Q: The target is bacterial phosphatidylglycerophosphatase A.

Target sequence: MGRSFTLKESIAFYMATVGGLGKSLEGRMPGTAVTLLALLIRWIYEADWYTISILFILGVWSSERLSKFLGERDPSPIVIDEFVGYFVAMWNLDEIMLLPSFFLFRLLDIVKPFPVNLFERLPGGWGIMMDDVAAGFLTNGLILLGLWFWGMVR

Starting minibinder: DEEMIEVYLKILDYLADKLKKIGDDELLDFVEEFKIALKFIEKNGDMPPELLFMMTIAMILLVFVVKIREEKKEKEEKEEKEEKEEKEEKDN

Predicted complex (target, then binder):
Amino acid sequence: MGRSFTLKESIAFYMATVGGLGKSLEGRMPGTAVTLLALLIRWIYEADWYTISILFILGVWSSERLSKFLGERDPSPIVIDEFVGYFVAMWNLDEIMLLPSFFLFRLLDIVKPFPVNLFERLPGGWGIMMDDVAAGFLTNGLILLGLWFWGMVR
Amino acid sequence: DEEMIEVYLKILDYLADKLKKIGDDELLDFVEEFKIALKFIEKNGDMPPELLFMMTIAMILLVFVVKIREEKKEKEEKEEKEEKEEKEEKDN
Repeated sequence: MGRSFTLKESIAFYMATVGGLGKSLEGRMPGTAVTLLALLIRWIYEADWYTISILFILGVWSSERLSKFLGERDPSPIVIDEFVGYFVAMWNLDEIMLLPSFFLFRLLDIVKPFPVNLFERLPGGWGIMMDDVAAGFLTNGLILLGLWFWGMVR
Repeated sequence: DEEMIEVYLKILDYLADKLKKIGDDELLDFVEEFKIALKFIEKNGDMPPELLFMMTIAMILLVFVVKIREEKKEKEEKEEKEEKEEKEEKDN
């Protein structure tokens, strides 16, 4: 017996998978593709903090719904968290930092160092979204600290 | 400069070989992507010092991450060997 998606579940699916991209690339690197997409969008568009906040809340909701629908705590097709996380990583940074931010964010997301790993304790969609947002904040901070140090030495 | 990027590419090749031995496909893909990005930067000739500095920071962090993953793999192999030896002693 197959179960069809309701409208709500379909909306949550496409939000959480960023238009289905997370599902299409499942098993290899759907997050890399979504992060690259976020980089390309950020190259031409700088989102204000209101837009990022709205995307975060939608991400929490859609990730929670997809997690419940699939019966998994952190389904692999969910990639909205990486999209939002990269925009956090690039917050108020010049476009010259697109590549350093991309690799630093991905490395921190792969490793999940303290305190990123603490956010995995959060329930449902909050846990899914917050560890990537934390990685984004760390990336942004590393770049700002590095640039501050560079300016001090020069 | 171009000489610095060539050194980074050699280091990345070394890291890739180590990651193949460990079997960490996720970091191996990361290393290959990083190599592509460095070649792209070199080919286009636009290398602001801030960009190179932050890419170097990312490189240093990557080296540390690979080293930690190697140590973790060595620890797991040591524990598996000890468990085998303990089990063989009990079975005999």

A: All structures and outcomes here are computed predictions, not laboratory measurements.

Q: Round 1 makes F34L in the binder's helix 2 and V65M in its helix 3. F34 touches target F103, and V65 touches target L107 and V111. What happens?

A: Predicted binding is weaker, so the start remains the running best. L34 keeps F103, but M65 loses V111. Either side chain may fit less well, despite staying hydrophobic.

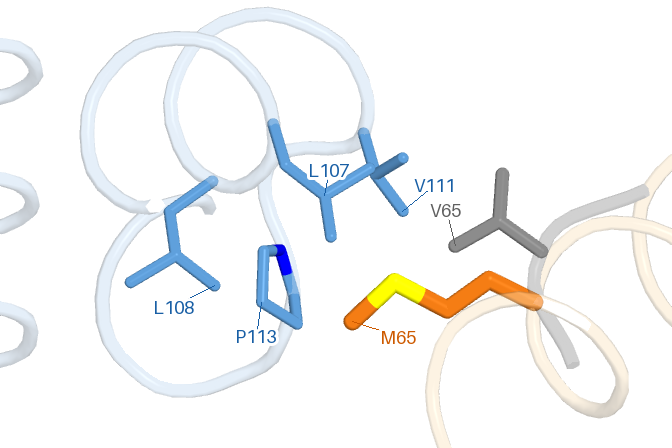
V65M near target L107, L108, V111 and P113, with the old side chain gray, the new one orange and target residues blue. Throughout, dashed lines are the polar contacts of just the one model drawn; only those that persist from model to model count as bonds in the text.

Q: Round 2 tries F30H and L62P. Binder F30 lies against target F103, R106, L107 and I110, and binder L62 also meets L107.

A: Predicted affinity decreases sharply. Both new residues keep those partners, though a few contacts elsewhere disappear. Proline lacks a backbone hydrogen-bond donor and may distort this stretch of helix 3.

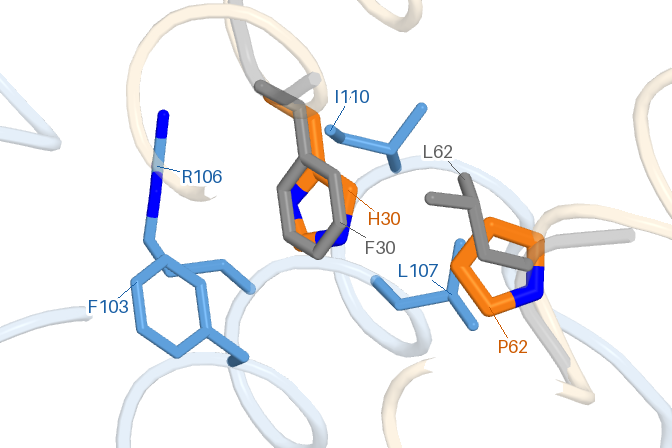
F30H and L62P with target F103, R106, L107 and I110.

Q: What about E33L and F34M in round 3? Binder E33 forms a salt bridge with target R106, while F34 rests on target F103.

A: Predicted binding is about the same, and neither is kept. L33 meets target F102 and F103, and M34 retains F103. New hydrophobic contact may offset the lost salt bridge.

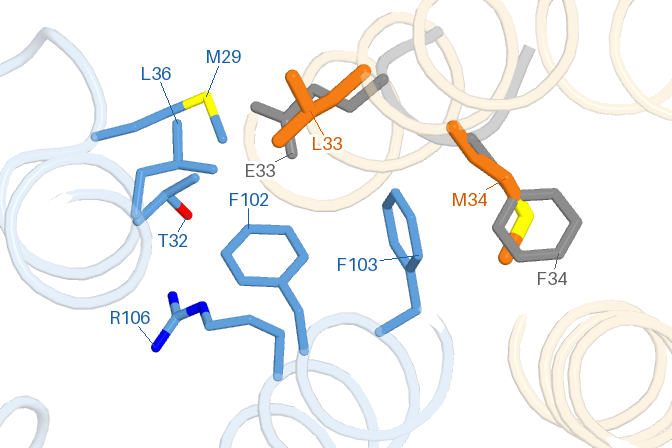
E33L and F34M near target F102, F103 and R106.

Q: Round 4 brings I41K and F53L. Binder I41 touches target L99, and F53 touches target G146 and W150.

A: The pair underperforms badly in silico. K41 only grazes L99, L53 keeps both partners, and binder M55 loses target L99 and F103. A charge beside a hydrophobic patch could be costly, as could removing the ring against W150.

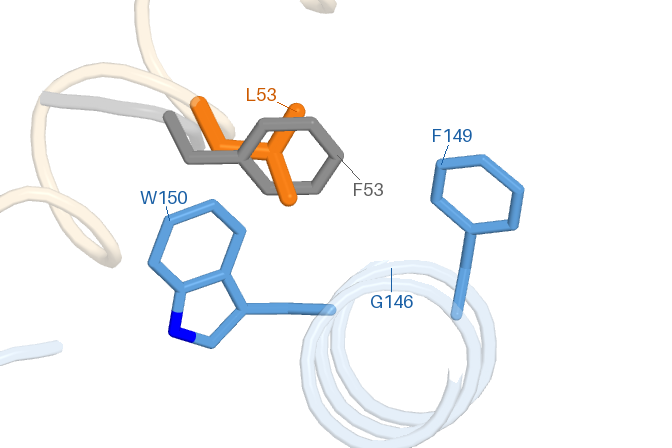
F53L with target G146, F149 and W150.

Q: Round 5 changes two alanines, with A37G and A58P. They touch target F103 and L104, respectively.

A: Predicted affinity increases, making this the running best. G37 largely lets go of F103, while P58 contacts both F103 and L104. Both substitutions usually destabilize helices, but here proline's ring may fill space beside F103 as glycine makes room. Neither can be credited alone.

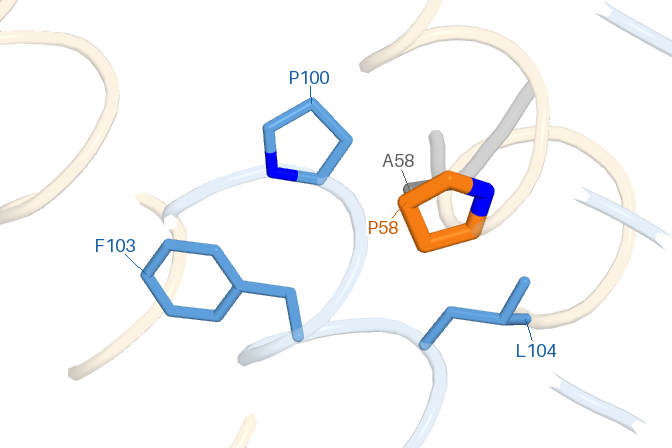
A58P with target P100, F103 and L104.

Q: On that design, round 6 makes E50I and P58G. Binder E50 now touches target I96 and W150, with P58 against target F103 and L104.

A: The result is far inferior by the score. I50 adds target M97 and L147, but G58 has no stable contact. Glycine may leave a gap and loosen helix 3, and losing the glutamate may also hurt.

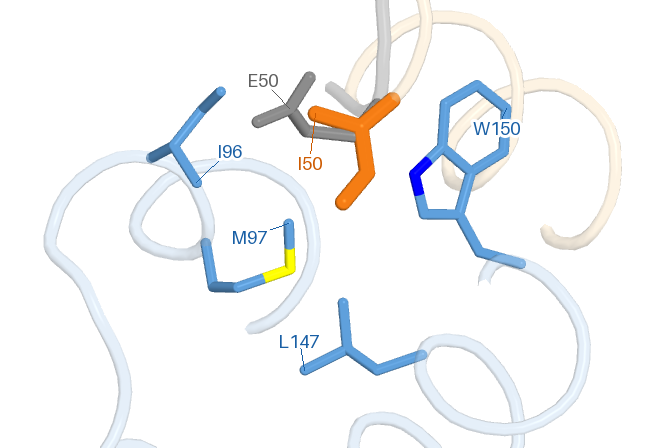
E50I with target I96, M97, L147 and W150.

Q: Round 7 pairs E33Q with F34M. In the running best, E33 hydrogen-bonds to target T32, and F34 touches target F103.

A: Predicted affinity hardly moves, so the round 5 design stays. Q33 preserves the hydrogen bond and adds target M29, while M34 keeps F103. The negative charge at binder position 33 seems dispensable.

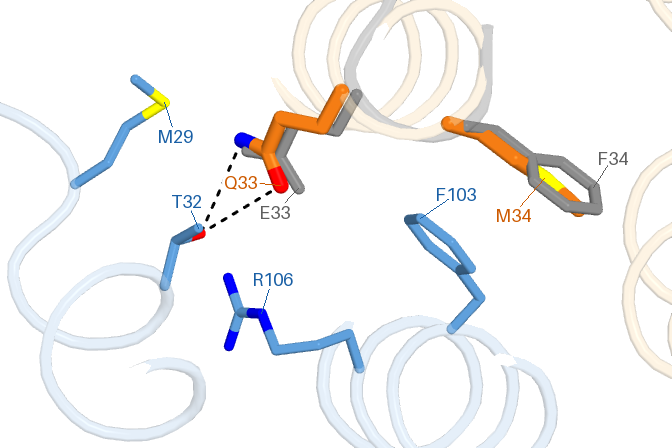
E33Q and F34M near target M29, T32, F103 and R106.

Q: How do E26T and L51Y fare in round 8? Binder E26 touches target I110, and L51 sits against target I96 and P100.

A: They underperform in silico. Those contacts survive and Y51 adds target L99, which binder F40 loses. The bulkier tyrosine may crowd this patch, or threonine may suit helix 2 less well.

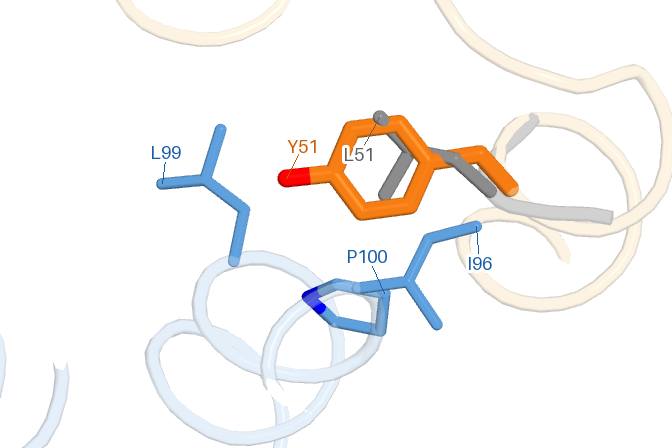
L51Y with target I96, L99 and P100.

Q: Round 9 tries D29S and P58E. Binder D29 touches target M29, and P58 touches target F103 and L104.

A: The score is essentially level, and neither carries forward. S29 scarcely reaches M29, while E58 meets target P100 and L104. Glutamate's methylene groups may supply packing that glycine cannot.

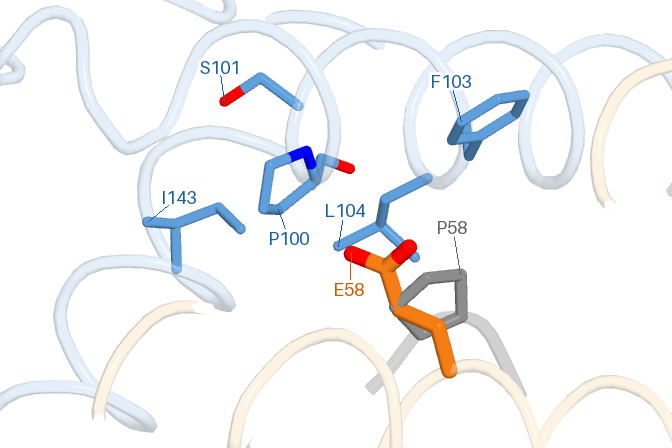
P58E near target P100, F103 and L104.

Q: Round 10 makes E50Y and R69H in helix 3. E50 contacts target I96 and W150, while R69 just brushes target I110 and V111.

A: Predicted binding is weaker. Y50 adds target M97, and H69 has no lasting contact. Both hydrophobic replacements for E50 accompany a decline, hinting that glutamate is preferred near the helix's start, though neither is tested alone.

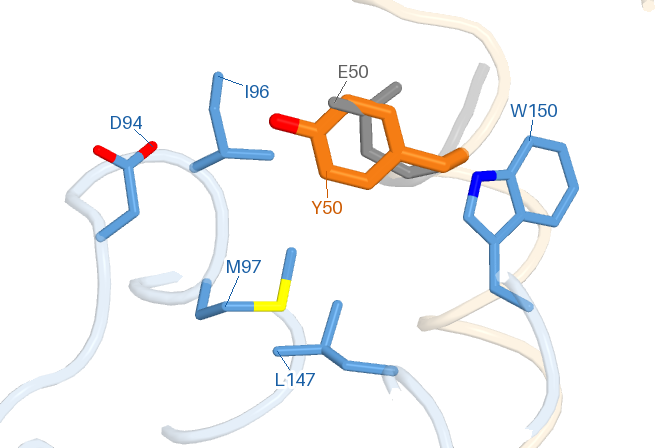
E50Y near target I96, M97, L147 and W150.

Q: Round 11 combines E33H and I60K. Binder E33 hydrogen-bonds to target T32, and I60, in helix 3, has no stable target contact.

A: This design outperforms the running best in silico and replaces it. H33 lies against target M29 and T32 without the hydrogen bond, and K60 stays off the interface. The histidine ring may fit that edge better, or lysine may favor the binder's helix.

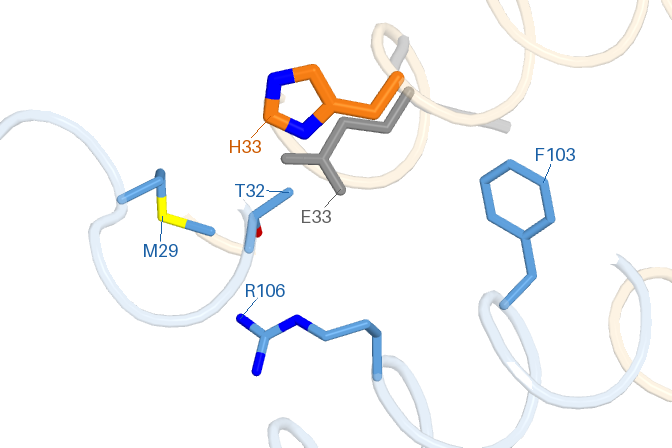
E33H near target M29, T32, F103 and R106.

Q: From there, round 12 tries F30H and T56D. Binder F30 touches target F103, R106, L107 and I110, while T56 has no regular target partner.

A: Predicted affinity is about unchanged, and neither is adopted. H30 keeps those partners, and D56 gains none. Another flat ring seems acceptable here, which points to L62P as the likelier problem in round 2.

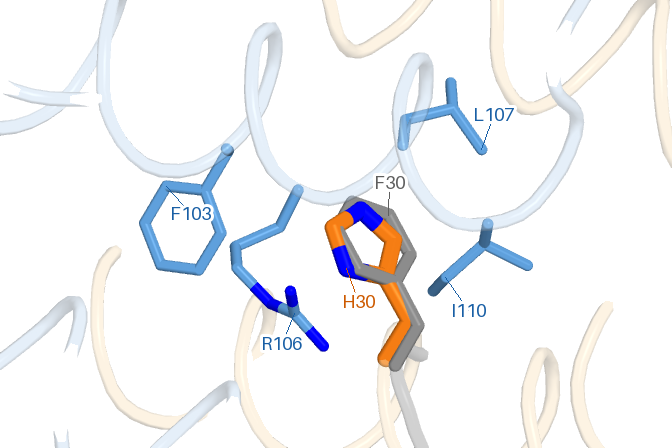
F30H with target F103, R106, L107 and I110.

Q: Round 13 makes P48E in the loop before helix 3 and D91H near the binder's end. Neither old residue consistently touches the target in the running best.

A: The two designs perform alike in silico, so the running best stands. Binder E48 and E50 both pick up target I96, apparently a contact of little value.

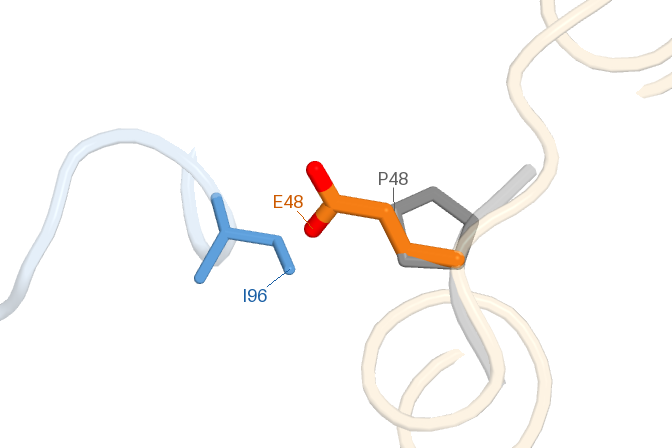
P48E with target I96.

Q: And F30S with M55A in round 14? Binder F30 spans target F103, R106, L107 and I110, and M55 covers target L99, P100 and F103.

A: Predicted binding is far weaker. The binder cannot be placed reliably, so its new contacts are unknown. Shrinking both side chains probably strips away the packing around F103, though each mutation's share is unclear.

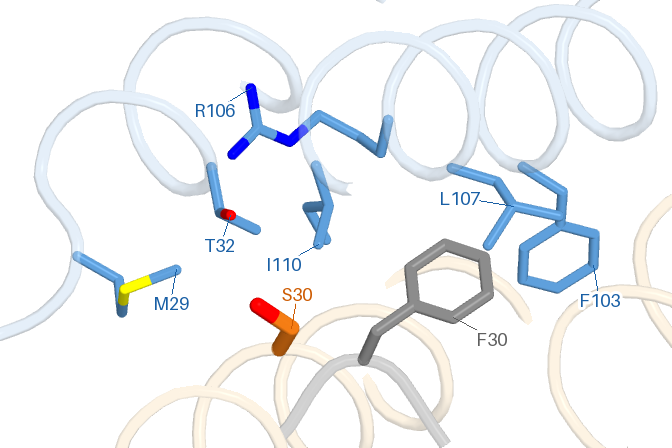
F30S with target F103, R106, L107 and I110.

Q: Round 15 joins P48E with L61I. Binder P48 lacks a stable target contact, and L61 touches target L107 and L108.

A: There is no real change in predicted affinity, and neither is kept. E48 reaches target I96, while I61 holds L107 but loses L108, suggesting that contact is expendable.

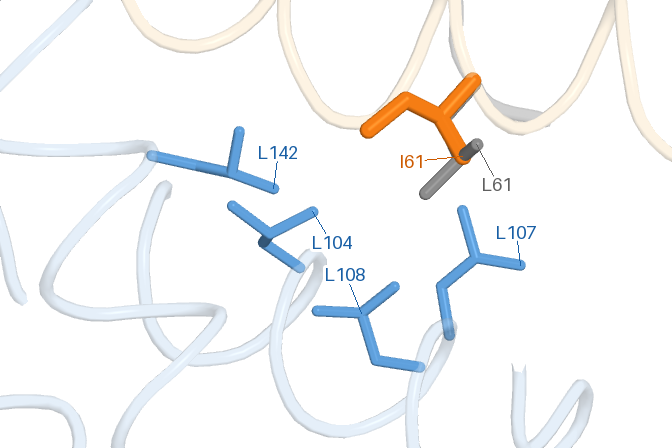
L61I near target L104, L107, L108 and L142.

Q: Round 16 combines F34M and L61I. Binder F34 touches target F103, and L61 touches target L107 and L108.

A: Predicted binding is again similar, leaving the running best in place. M34 keeps F103, and I61 keeps only L107. Both positions appear to tolerate these hydrophobic substitutes.

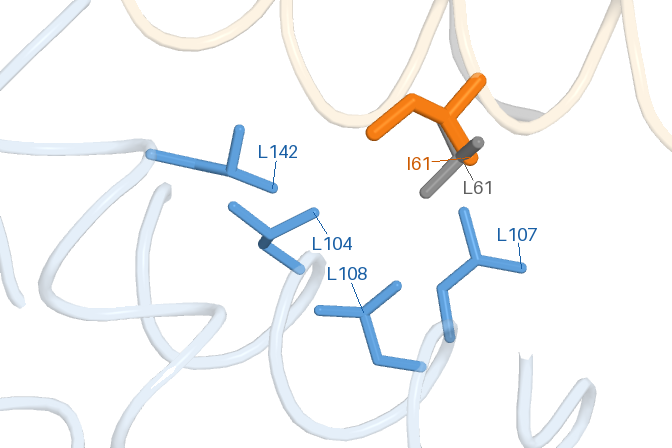
L61I with target L104, L107, L108 and L142.

Q: Which design is best overall?

A: The round 11 design, carrying E33H, A37G, A58P and I60K. It is far superior to the start by the score, and its interface is predicted with confidence.

Its sequence: DEEMIEVYLKILDYLADKLKKIGDDELLDFVEHFKIGLKFIEKNGDMPPELLFMMTIPMKLLVFVVKIREEKKEKEEKEEKEEKEEKEEKDN

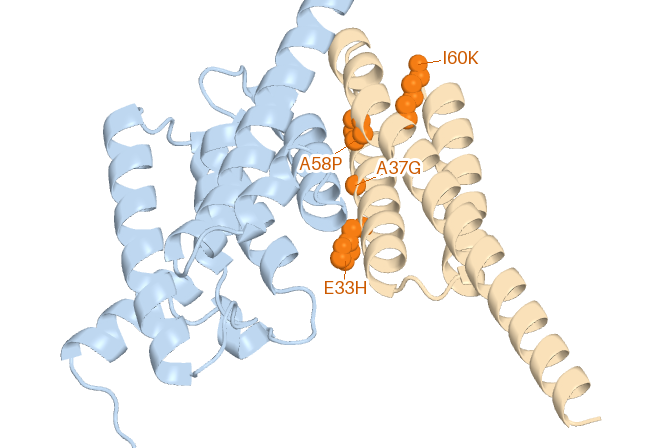
The final complex, with the target pale blue, the binder pale orange and side chains that differ from the start as orange spheres.

Q: What does this target want from a binder?

A: The predictions favor two helices covering a hydrophobic surface that runs through target L99, P100, F103, L104 and L107 and extends to W150. On the binder, that means a flat ring at 30, phenylalanine or methionine at 34, and hydrophobic side chains such as I41, L51, F53, M54, M55, L62 and V65. They also favor P58 together with G37, H33 together with K60, and keeping E50.

Because the mutations come in pairs, the warnings are inferences. The predictions argue against shrinking binder positions 30 and 55 together, and probably against lysine at 41, tyrosine at 51, glycine at 58 and proline at 62. Extra contacts at the rim do not by themselves raise predicted affinity, and preserving the packing around target F103 appears to matter more.